# A nanobody meets a bacterial tRNA methyltransferase

The starting design is a nanobody that lays all three CDR loops and part of its framework against tRNA (cytidine(34)-2'-O)-methyltransferase from Burkholderia cenocepacia. Every structure and every shift in binding here comes from computation, not experiment.

Target: MFNVVLVAPEIPPNTGNVIRLCANTGAHLHLIEPLGFPLDDARMRRAGLDYHEYAQMRVHRDWDAFVAAETPDPARMFAFTTRGSGRFHDHAFLSGDWFVFGSETRGLPAELLERFPNEQRVRLPMRPDNRSLNLSNTVAVVVFEAWRQAGFEGGA

Starting nanobody: DVQLVESGGGLVQPGGSLRLSCAASGFTDERFVDGWFRQAPGKEREFIGTISSSGGLTWYAVSEKGRFTISRDNSKNTLYLQMNSLRPEDTAVYYCARTVYTSGGEPTMYWGQGTLVTVSS

This is the structural model for those sequences.
């Protein structure tokens, strides 16, 4: 089981897609405020989500509140950024790992990203001269690669 | 039975230093993270920092001003908090905690009983 962290997500459909992805893969989802949109049951239902898909999601006021509440292993947190030194598929991922993603328009704050060890800053390879992948697509690729490495344990 | 025991608390003058220890016993798990927290009278428990099981990586609270250092001695299964330049507002009960990660399960967080640090003239 993997953990997905979205830092300051801005676009409701992207977060909705990630919620469903995490529900379908068994990944745990954490959102770190500020959010670019309000969260309530009515909005989630209009996005086509069932309560069981977002019931286990956690929302944290800031990074320190997240670390205090969840105590992620500092050696098992991976920041996904276009500035990452290594490609994501070159890393060996383990159950319980933390995958950290930034906002759609600004990515991870530089101040936060700099606190990750260089070897824990990871990128997805892309063709040059194109827009970044959509946040939800990026999360899906990372979660499914990590799950593939685990032999799709718990999948059908 | 697993156990975390803090020690090293006491009365210290402003500007002084203290080193807290947290002895872990009974744990068999290989995947864990340790942390220090504190709770001042009338306040919510406050995060100080976490450290990896190897002792090589730490995450301090953003509010931490560089006066505290977390370390570990794995030969003694002991976690440390070095506190320098202590101030009256550092008066609190200090807790160590261990989060254990199991395959496929929710992490479990274990707490020590706490050790009191009083910073006062």
């Amino acid at each position: 089981m993997f953990n997905v962290v979205l830092v300051a997500p801005e676009i409701p459909p992207n977060t909705g897609n990630v919620i469903r992805l995490c529900a379908n893969t068994g990944a745990h989802l954490h959102l770190i405020e500020p959010l670019g949109f309000p969260l309530d049951d009515a909005r989630m239902r209009r996005a086509g989500l069932d309560y069981h898909e977002y019931a286990q999601m956690r929302v944290h006021r800031d990074w320190d509140a997240f670390v205090a509440a969840e105590t992620p292993d500092p050696a098992r947190m991976f920041a996904f950024t276009t500035r990452g030194s290594g490609r994501f598929h070159d890393h060996a991922f383990l159950s319980g790992d933390w995958f950290v993603f930034g906002s759609e328009t600004r990515g991870l704050p530089a101040e936060l990203l700099e606190r990750f060890p260089n070897e824990q800053r990871v990128r997805l390879p892309m063709r040059p001269d194109n827009r970044s992948l959509n946040l939800s697509n990026t999360v899906a690729v990372v979660v499914f690669e990590a799950w593939r490495q685990a032999g799709f344990e718990g999948g059908a | 039975d697993v156990q975390l025991v803090e020690s090293g608390g006491g009365l210290v003058q402003p500007g002084g230093s203290l080193r807290l220890s947290c002895a872990a016993s009974g744990f068999t798990d290989e995947r864990f993270v340790d942390g220090w927290f504190r709770q001042a009278p009338g306040k919510e428990r406050e995060f100080i920092g976490t450290i990896s099981s190897s002792g090589g990586l730490t995450w301090y609270a953003v509010s931490e001003k560089g006066r505290f250092t977390i370390s570990r001695d794995n030969s003694k299964n002991t976690l440390y908090l070095q506190m320098n330049s202590l101030r009256p507002e550092d008066t609190a009960v200090y807790y160590c905690a261990r989060t254990v990660y199991t395959s496929g399960g929710e992490p479990t967080m274990y707490w020590g009983q706490g050790t009191l640090v009083t910073v006062s003239s």

Numbering is sequential along each chain and follows no antibody scheme. The binder's Trp59 nestles among target Trp63, Pro74, Met77, Leu112, Arg115 and Phe116. Framework residues Phe37 and Phe47 lean on a target helix, while the binder's Val33, Thr99 and Tyr101 meet the target's Thr71–Pro74 loop. Each mutant is compared with the template, the best design so far.

## Tyr101Arg

Problem: Tyr101 in CDR3 hydrogen-bonds to the backbone of target Thr71 and Asp73. How does arginine compare?

Solution: Predicted affinity is higher, and this mutant becomes the template. Arg101 forms a salt bridge with target Glu70, hydrogen-bonds to its backbone and rests against target Trp98. A long, positive side chain probably suits this pairing of acid and aromatic ring.

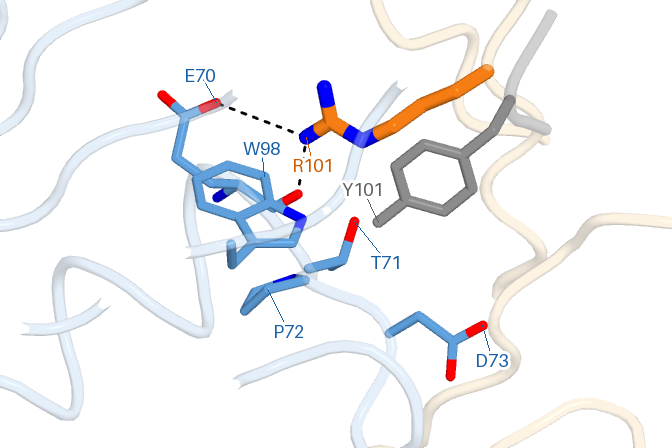
Tyr101Arg, with the old side chain gray, the new one orange, and target residues including Glu70 and Trp98 blue. These views use one predicted model apiece and draw its polar contacts as dashes; some don't hold up in repeat predictions, and the text doesn't count them.

## Ile51Trp

Problem: Ile51 in CDR2 only grazes target Pro74. What does a bulky tryptophan do?

Solution: The ranking hardly moves, so Ile51 stays. Trp51 finds no lasting contact with the target, and gains and losses elsewhere may cancel.

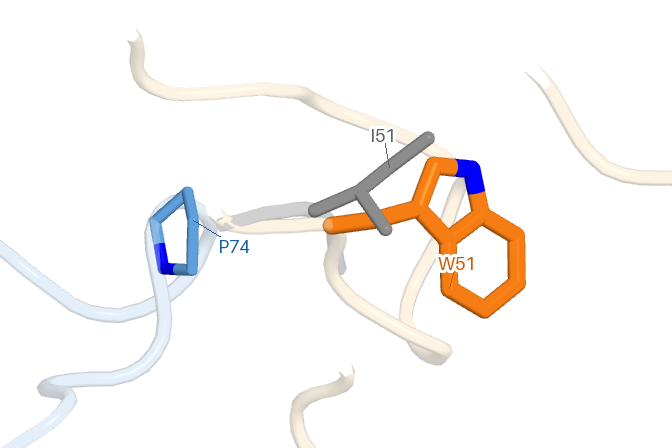
Ile51Trp, shown with target Pro74.

## Gly55Arg

Problem: Gly55 in CDR2 has no stable contact with the target. What follows from putting arginine there?

Solution: The mutant ranks slightly higher and becomes the template. Arg55 forms a salt bridge with target Glu119, and the binder's Ser52 now engages target Asp73 and Pro74. Having a side chain that reaches the target may explain the small gain.

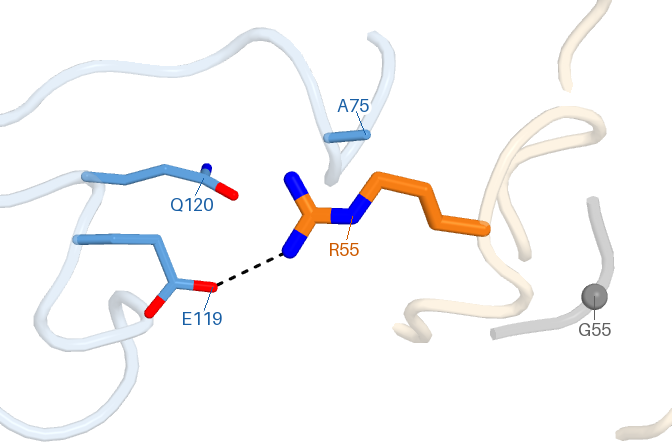
Gly55Arg near target Ala75, Glu119 and Gln120, with the old binder overlaid on the new pose.

## Met109Arg

Problem: Met109 in CDR3 brushes target Ala68, Ala69 and Thr71. How does arginine fare here?

Solution: It scores level with the template and is not kept. Arg109 hydrogen-bonds to target Thr71 and the backbone of both alanines, perhaps only repaying the cost of stripping water from its charge.

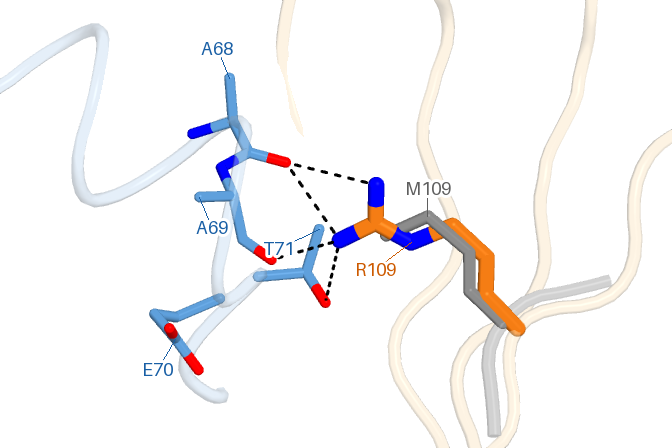
Met109Arg beside target Ala68, Ala69 and Thr71.

## Ser103Arg

Problem: Ser103 in CDR3 lacks a regular partner on the target. What changes with arginine?

Solution: Predicted affinity is about the same, and the template stands. Arg103 pairs with target Glu153, but salt bridges that compete with water often contribute little, as may be the case here.

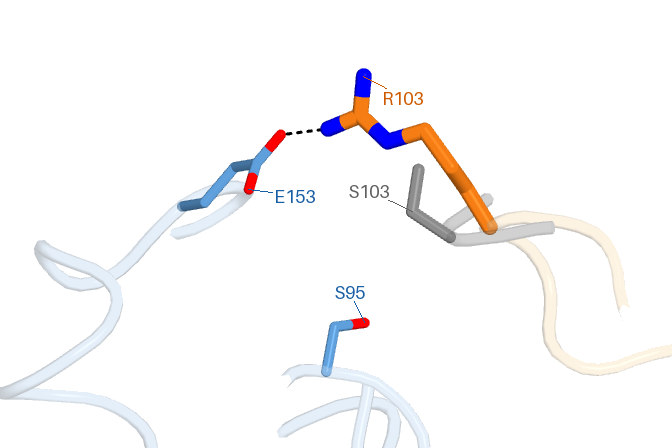
Ser103Arg with target Ser95 and Glu153.

## Asp29Phe, Ser103Arg, Gly104Ser and Thr108Tyr

Problem: Asp29 in CDR1 and Ser103, Gly104 and Thr108 in CDR3 make no sustained target contact. What if they become phenylalanine, arginine, serine and tyrosine?

Solution: The mutant ranks alongside the template and is set aside. Ser104 makes a backbone hydrogen bond to target His28. The other three find no steady partner, which probably limits their effect.

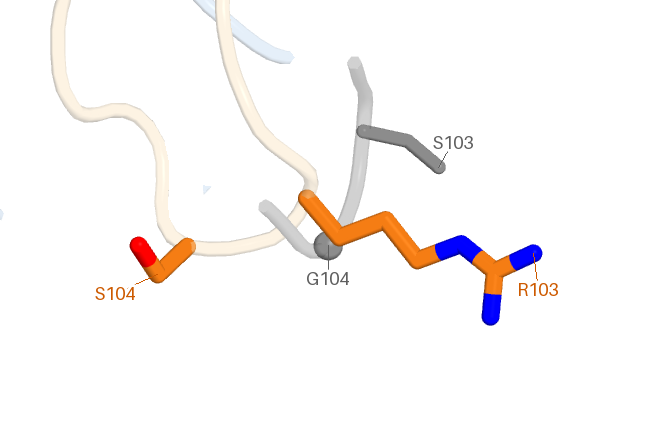
Gly104Ser and Ser103Arg, with the old binder overlaid on the new pose and no target residue near enough to draw.

## Ser54Tyr

Problem: Ser54 in CDR2 lightly touches target Ala75. Does tyrosine's ring make a difference?

Solution: No clear change in binding is predicted, so Ser54 remains. Tyr54 settles against target Ala75 while the binder's Leu57 loses that contact, apparently an even trade.

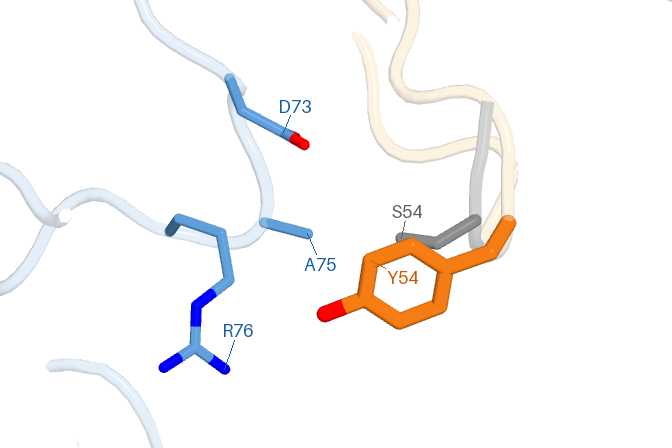
Ser54Tyr near target Asp73, Ala75 and Arg76.

## Arg55Tyr

Problem: Arg55 in CDR2 pairs with target Glu119. What happens when tyrosine takes its place?

Solution: The two rank about equally, and arginine stays. Tyr55 lies against target Ala75 instead, suggesting that packing can substitute for the salt bridge.

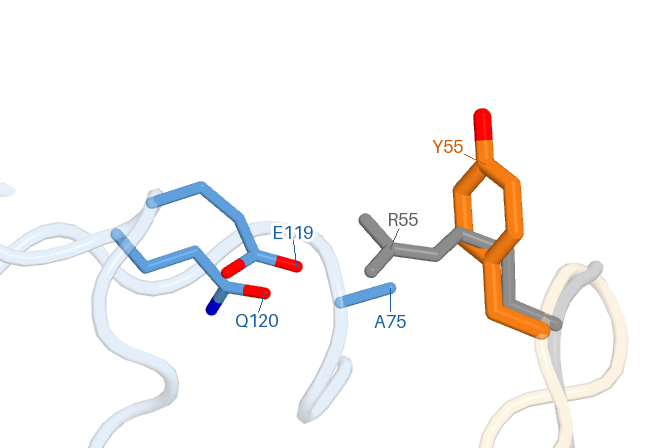
Arg55Tyr with target Ala75, Glu119 and Gln120.

## Val33Asn, Ser52Trp, Trp59Tyr and Thr99Phe

Problem: The binder's Val33, Ser52 and Thr99 hold the target's Thr71–Pro74 loop, and its Trp59 sits in the largely hydrophobic patch nearby. How do these four mutations, spanning all three CDRs, play out?

Solution: They are predicted to impair binding severely, and none is kept. The pose shifts, and the binder's Arg55 loses its salt bridge. Asn33, Trp52 and Phe99 all touch the target loop, while Tyr59 gives up target Pro74, Met77 and Phe116 and hydrogen-bonds to target Asp64 and Arg115. Crowding and lost hydrophobic packing are plausible causes, but no single mutation can be blamed.

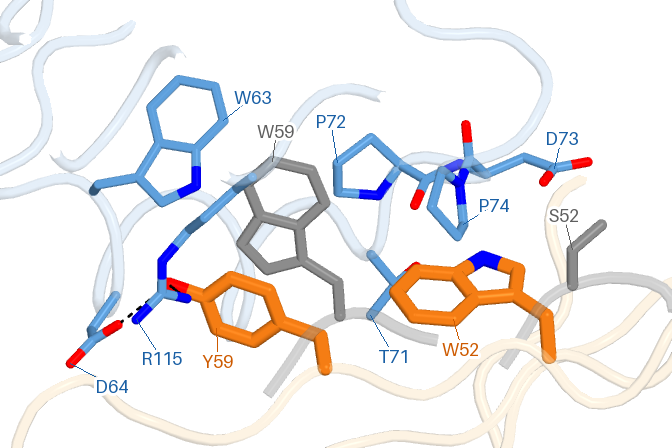
Trp59Tyr and Ser52Trp with target Trp63, Asp64, Thr71–Pro74 and Arg115.

## Glu30Asp, Ser54Thr, Ser103Arg and Met109Arg

Problem: The binder's Glu30 and Ser103 have no firm target contact, Ser54 skims target Ala75, and Met109 skims target Ala68, Ala69 and Thr71. What does mutating all four achieve?

Solution: The mutant scores roughly even with the template, which stays. Arg109 repeats its hydrogen bonds, but the other new residues engage little or not at all. The binder's Arg101 loses its salt bridge, possibly offsetting any gain.

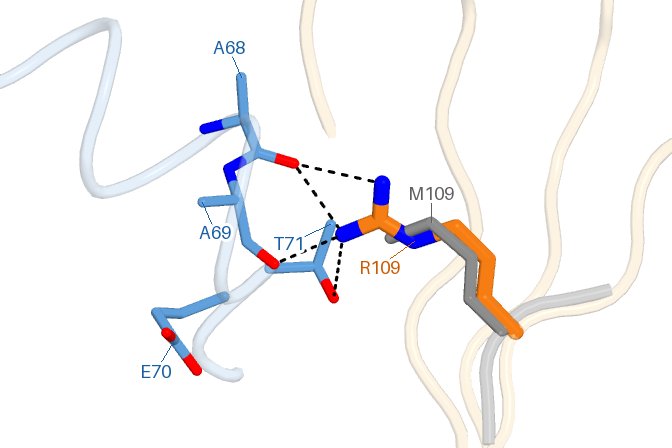
Met109Arg with target Ala68 through Thr71.

## Thr99Ser, Val100Thr, Ser103Arg and Pro107Leu

Problem: In CDR3, Thr99 hydrogen-bonds to target Thr71, while Val100, Ser103 and Pro107 have no consistent target partner. Where does this combination rank?

Solution: It ranks slightly better, and all four mutations enter the template. Ser99 keeps the hydrogen bond, Leu107 rests on target Glu70, Arg103 pairs with target Glu153, and Thr100 stays unengaged. The added packing may help, since Ser103Arg alone changes little, but the credit cannot be assigned.

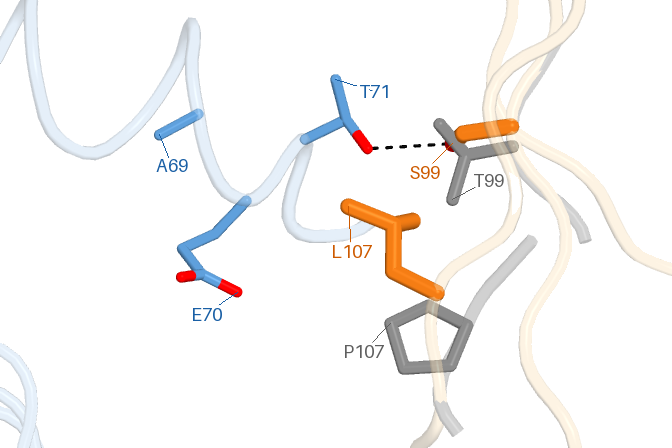
Thr99Ser and Pro107Leu beside target Ala69, Glu70 and Thr71.

## Ile51Val, Ser52Tyr, Ser54Leu and Ser99Leu

Problem: The binder's Ser52 and Ser99 hydrogen-bond to target Asp73 and Thr71 respectively, while its Ile51 and Ser54 graze the same loop. What comes of trimming the isoleucine and enlarging the serines?

Solution: This mutant scores far below the template and is dropped. No reliable pose emerges, so contacts cannot explain the result. One possibility is that positions 52 and 99 lack room for large side chains.

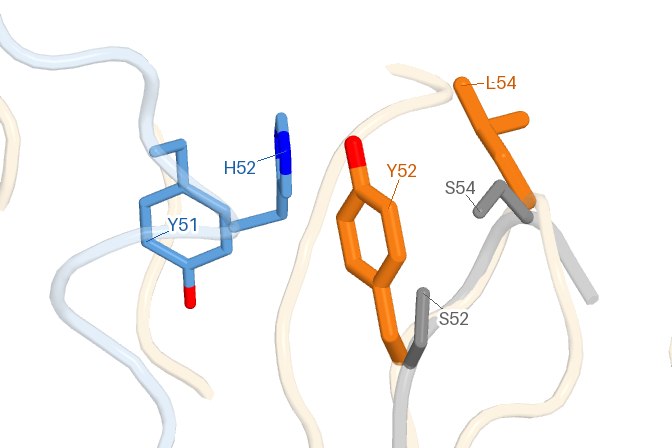
Ser52Tyr and Ser54Leu with target Tyr51 and His52, the old binder overlaid on the new pose.

## Val33His

Problem: Val33 in CDR1 sits against target Thr71, Asp73 and Pro74. How does histidine do there?

Solution: Predicted affinity is far lower, so valine stays. His33 adds hydrogen bonds to the target loop's backbone, yet the binder's Ser52 loses its bond to target Asp73. The binder also loses Phe47's packing and Val62's backbone bond at target Asp64. The larger, more polar ring probably disturbs the surrounding fit.

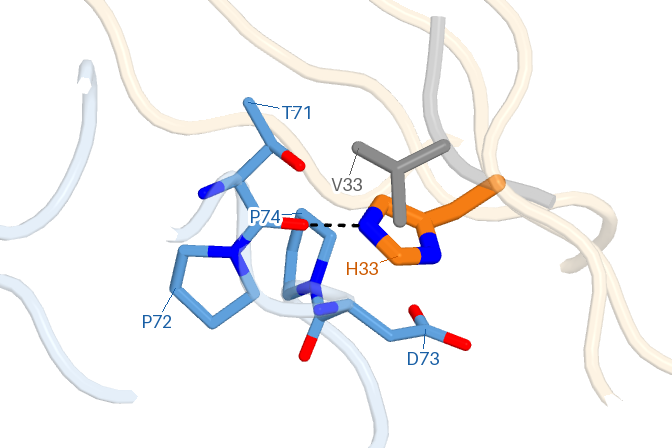
Val33His against target Thr71, Pro72, Asp73 and Pro74.

## Ile51Glu

Problem: Ile51 in CDR2 has only glancing contact with target Pro74. What does a negative charge do here?

Solution: The mutant probably ranks lower and is not adopted. Glu51 makes the same faint contact, so the interface offers no explanation. Since tryptophan is tolerated, the nanobody's own fold may prefer a hydrophobic residue here.

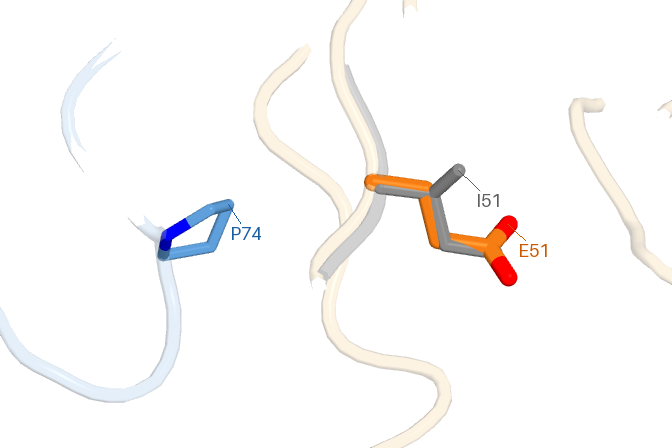
Ile51Glu, shown with target Pro74.

## What this target wants

The best design carries Gly55Arg, Thr99Ser, Val100Thr, Tyr101Arg, Ser103Arg and Pro107Leu. It ranks far above the start, and its interface is modelled with confidence.

Final nanobody: DVQLVESGGGLVQPGGSLRLSCAASGFTDERFVDGWFRQAPGKEREFIGTISSSRGLTWYAVSEKGRFTISRDNSKNTLYLQMNSLRPEDTAVYYCARSTRTRGGELTMYWGQGTLVTVSS

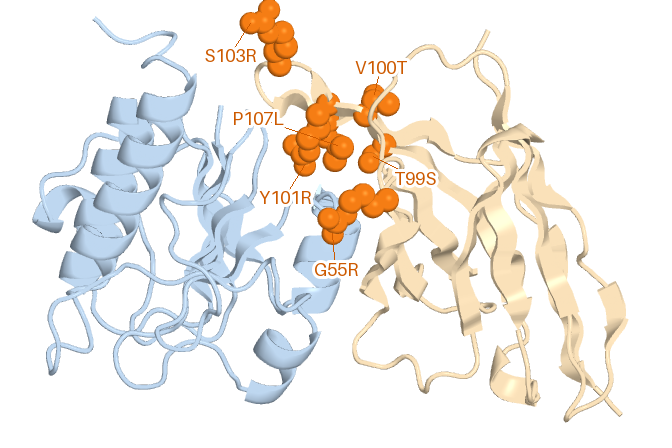
The final complex, with the target pale blue, the binder pale orange and the mutated side chains as orange spheres.

The predictions favor a binder that keeps its hydrophobic contacts: Trp59 in the patch around target Trp63, Met77 and Phe116, Leu57 beside it, and Phe37 and Phe47 on the target helix. Against the target's Thr71–Pro74 loop, they favor compact side chains, with valine at binder position 33 and small hydroxyl-bearing residues at 52 and 99.

Arginine at binder position 101, facing target Glu70 and Trp98, gives the clearest predicted gain. Position 55 benefits slightly from arginine, with tyrosine ranking similarly, and Leu107 belongs to a mildly favorable CDR3 combination.

The predictions argue against histidine at 33, combinations that put bulk at 52 and 99, and probably glutamate at 51. An extra hydrogen bond or salt bridge does not by itself ensure higher predicted affinity, especially when existing contacts are lost.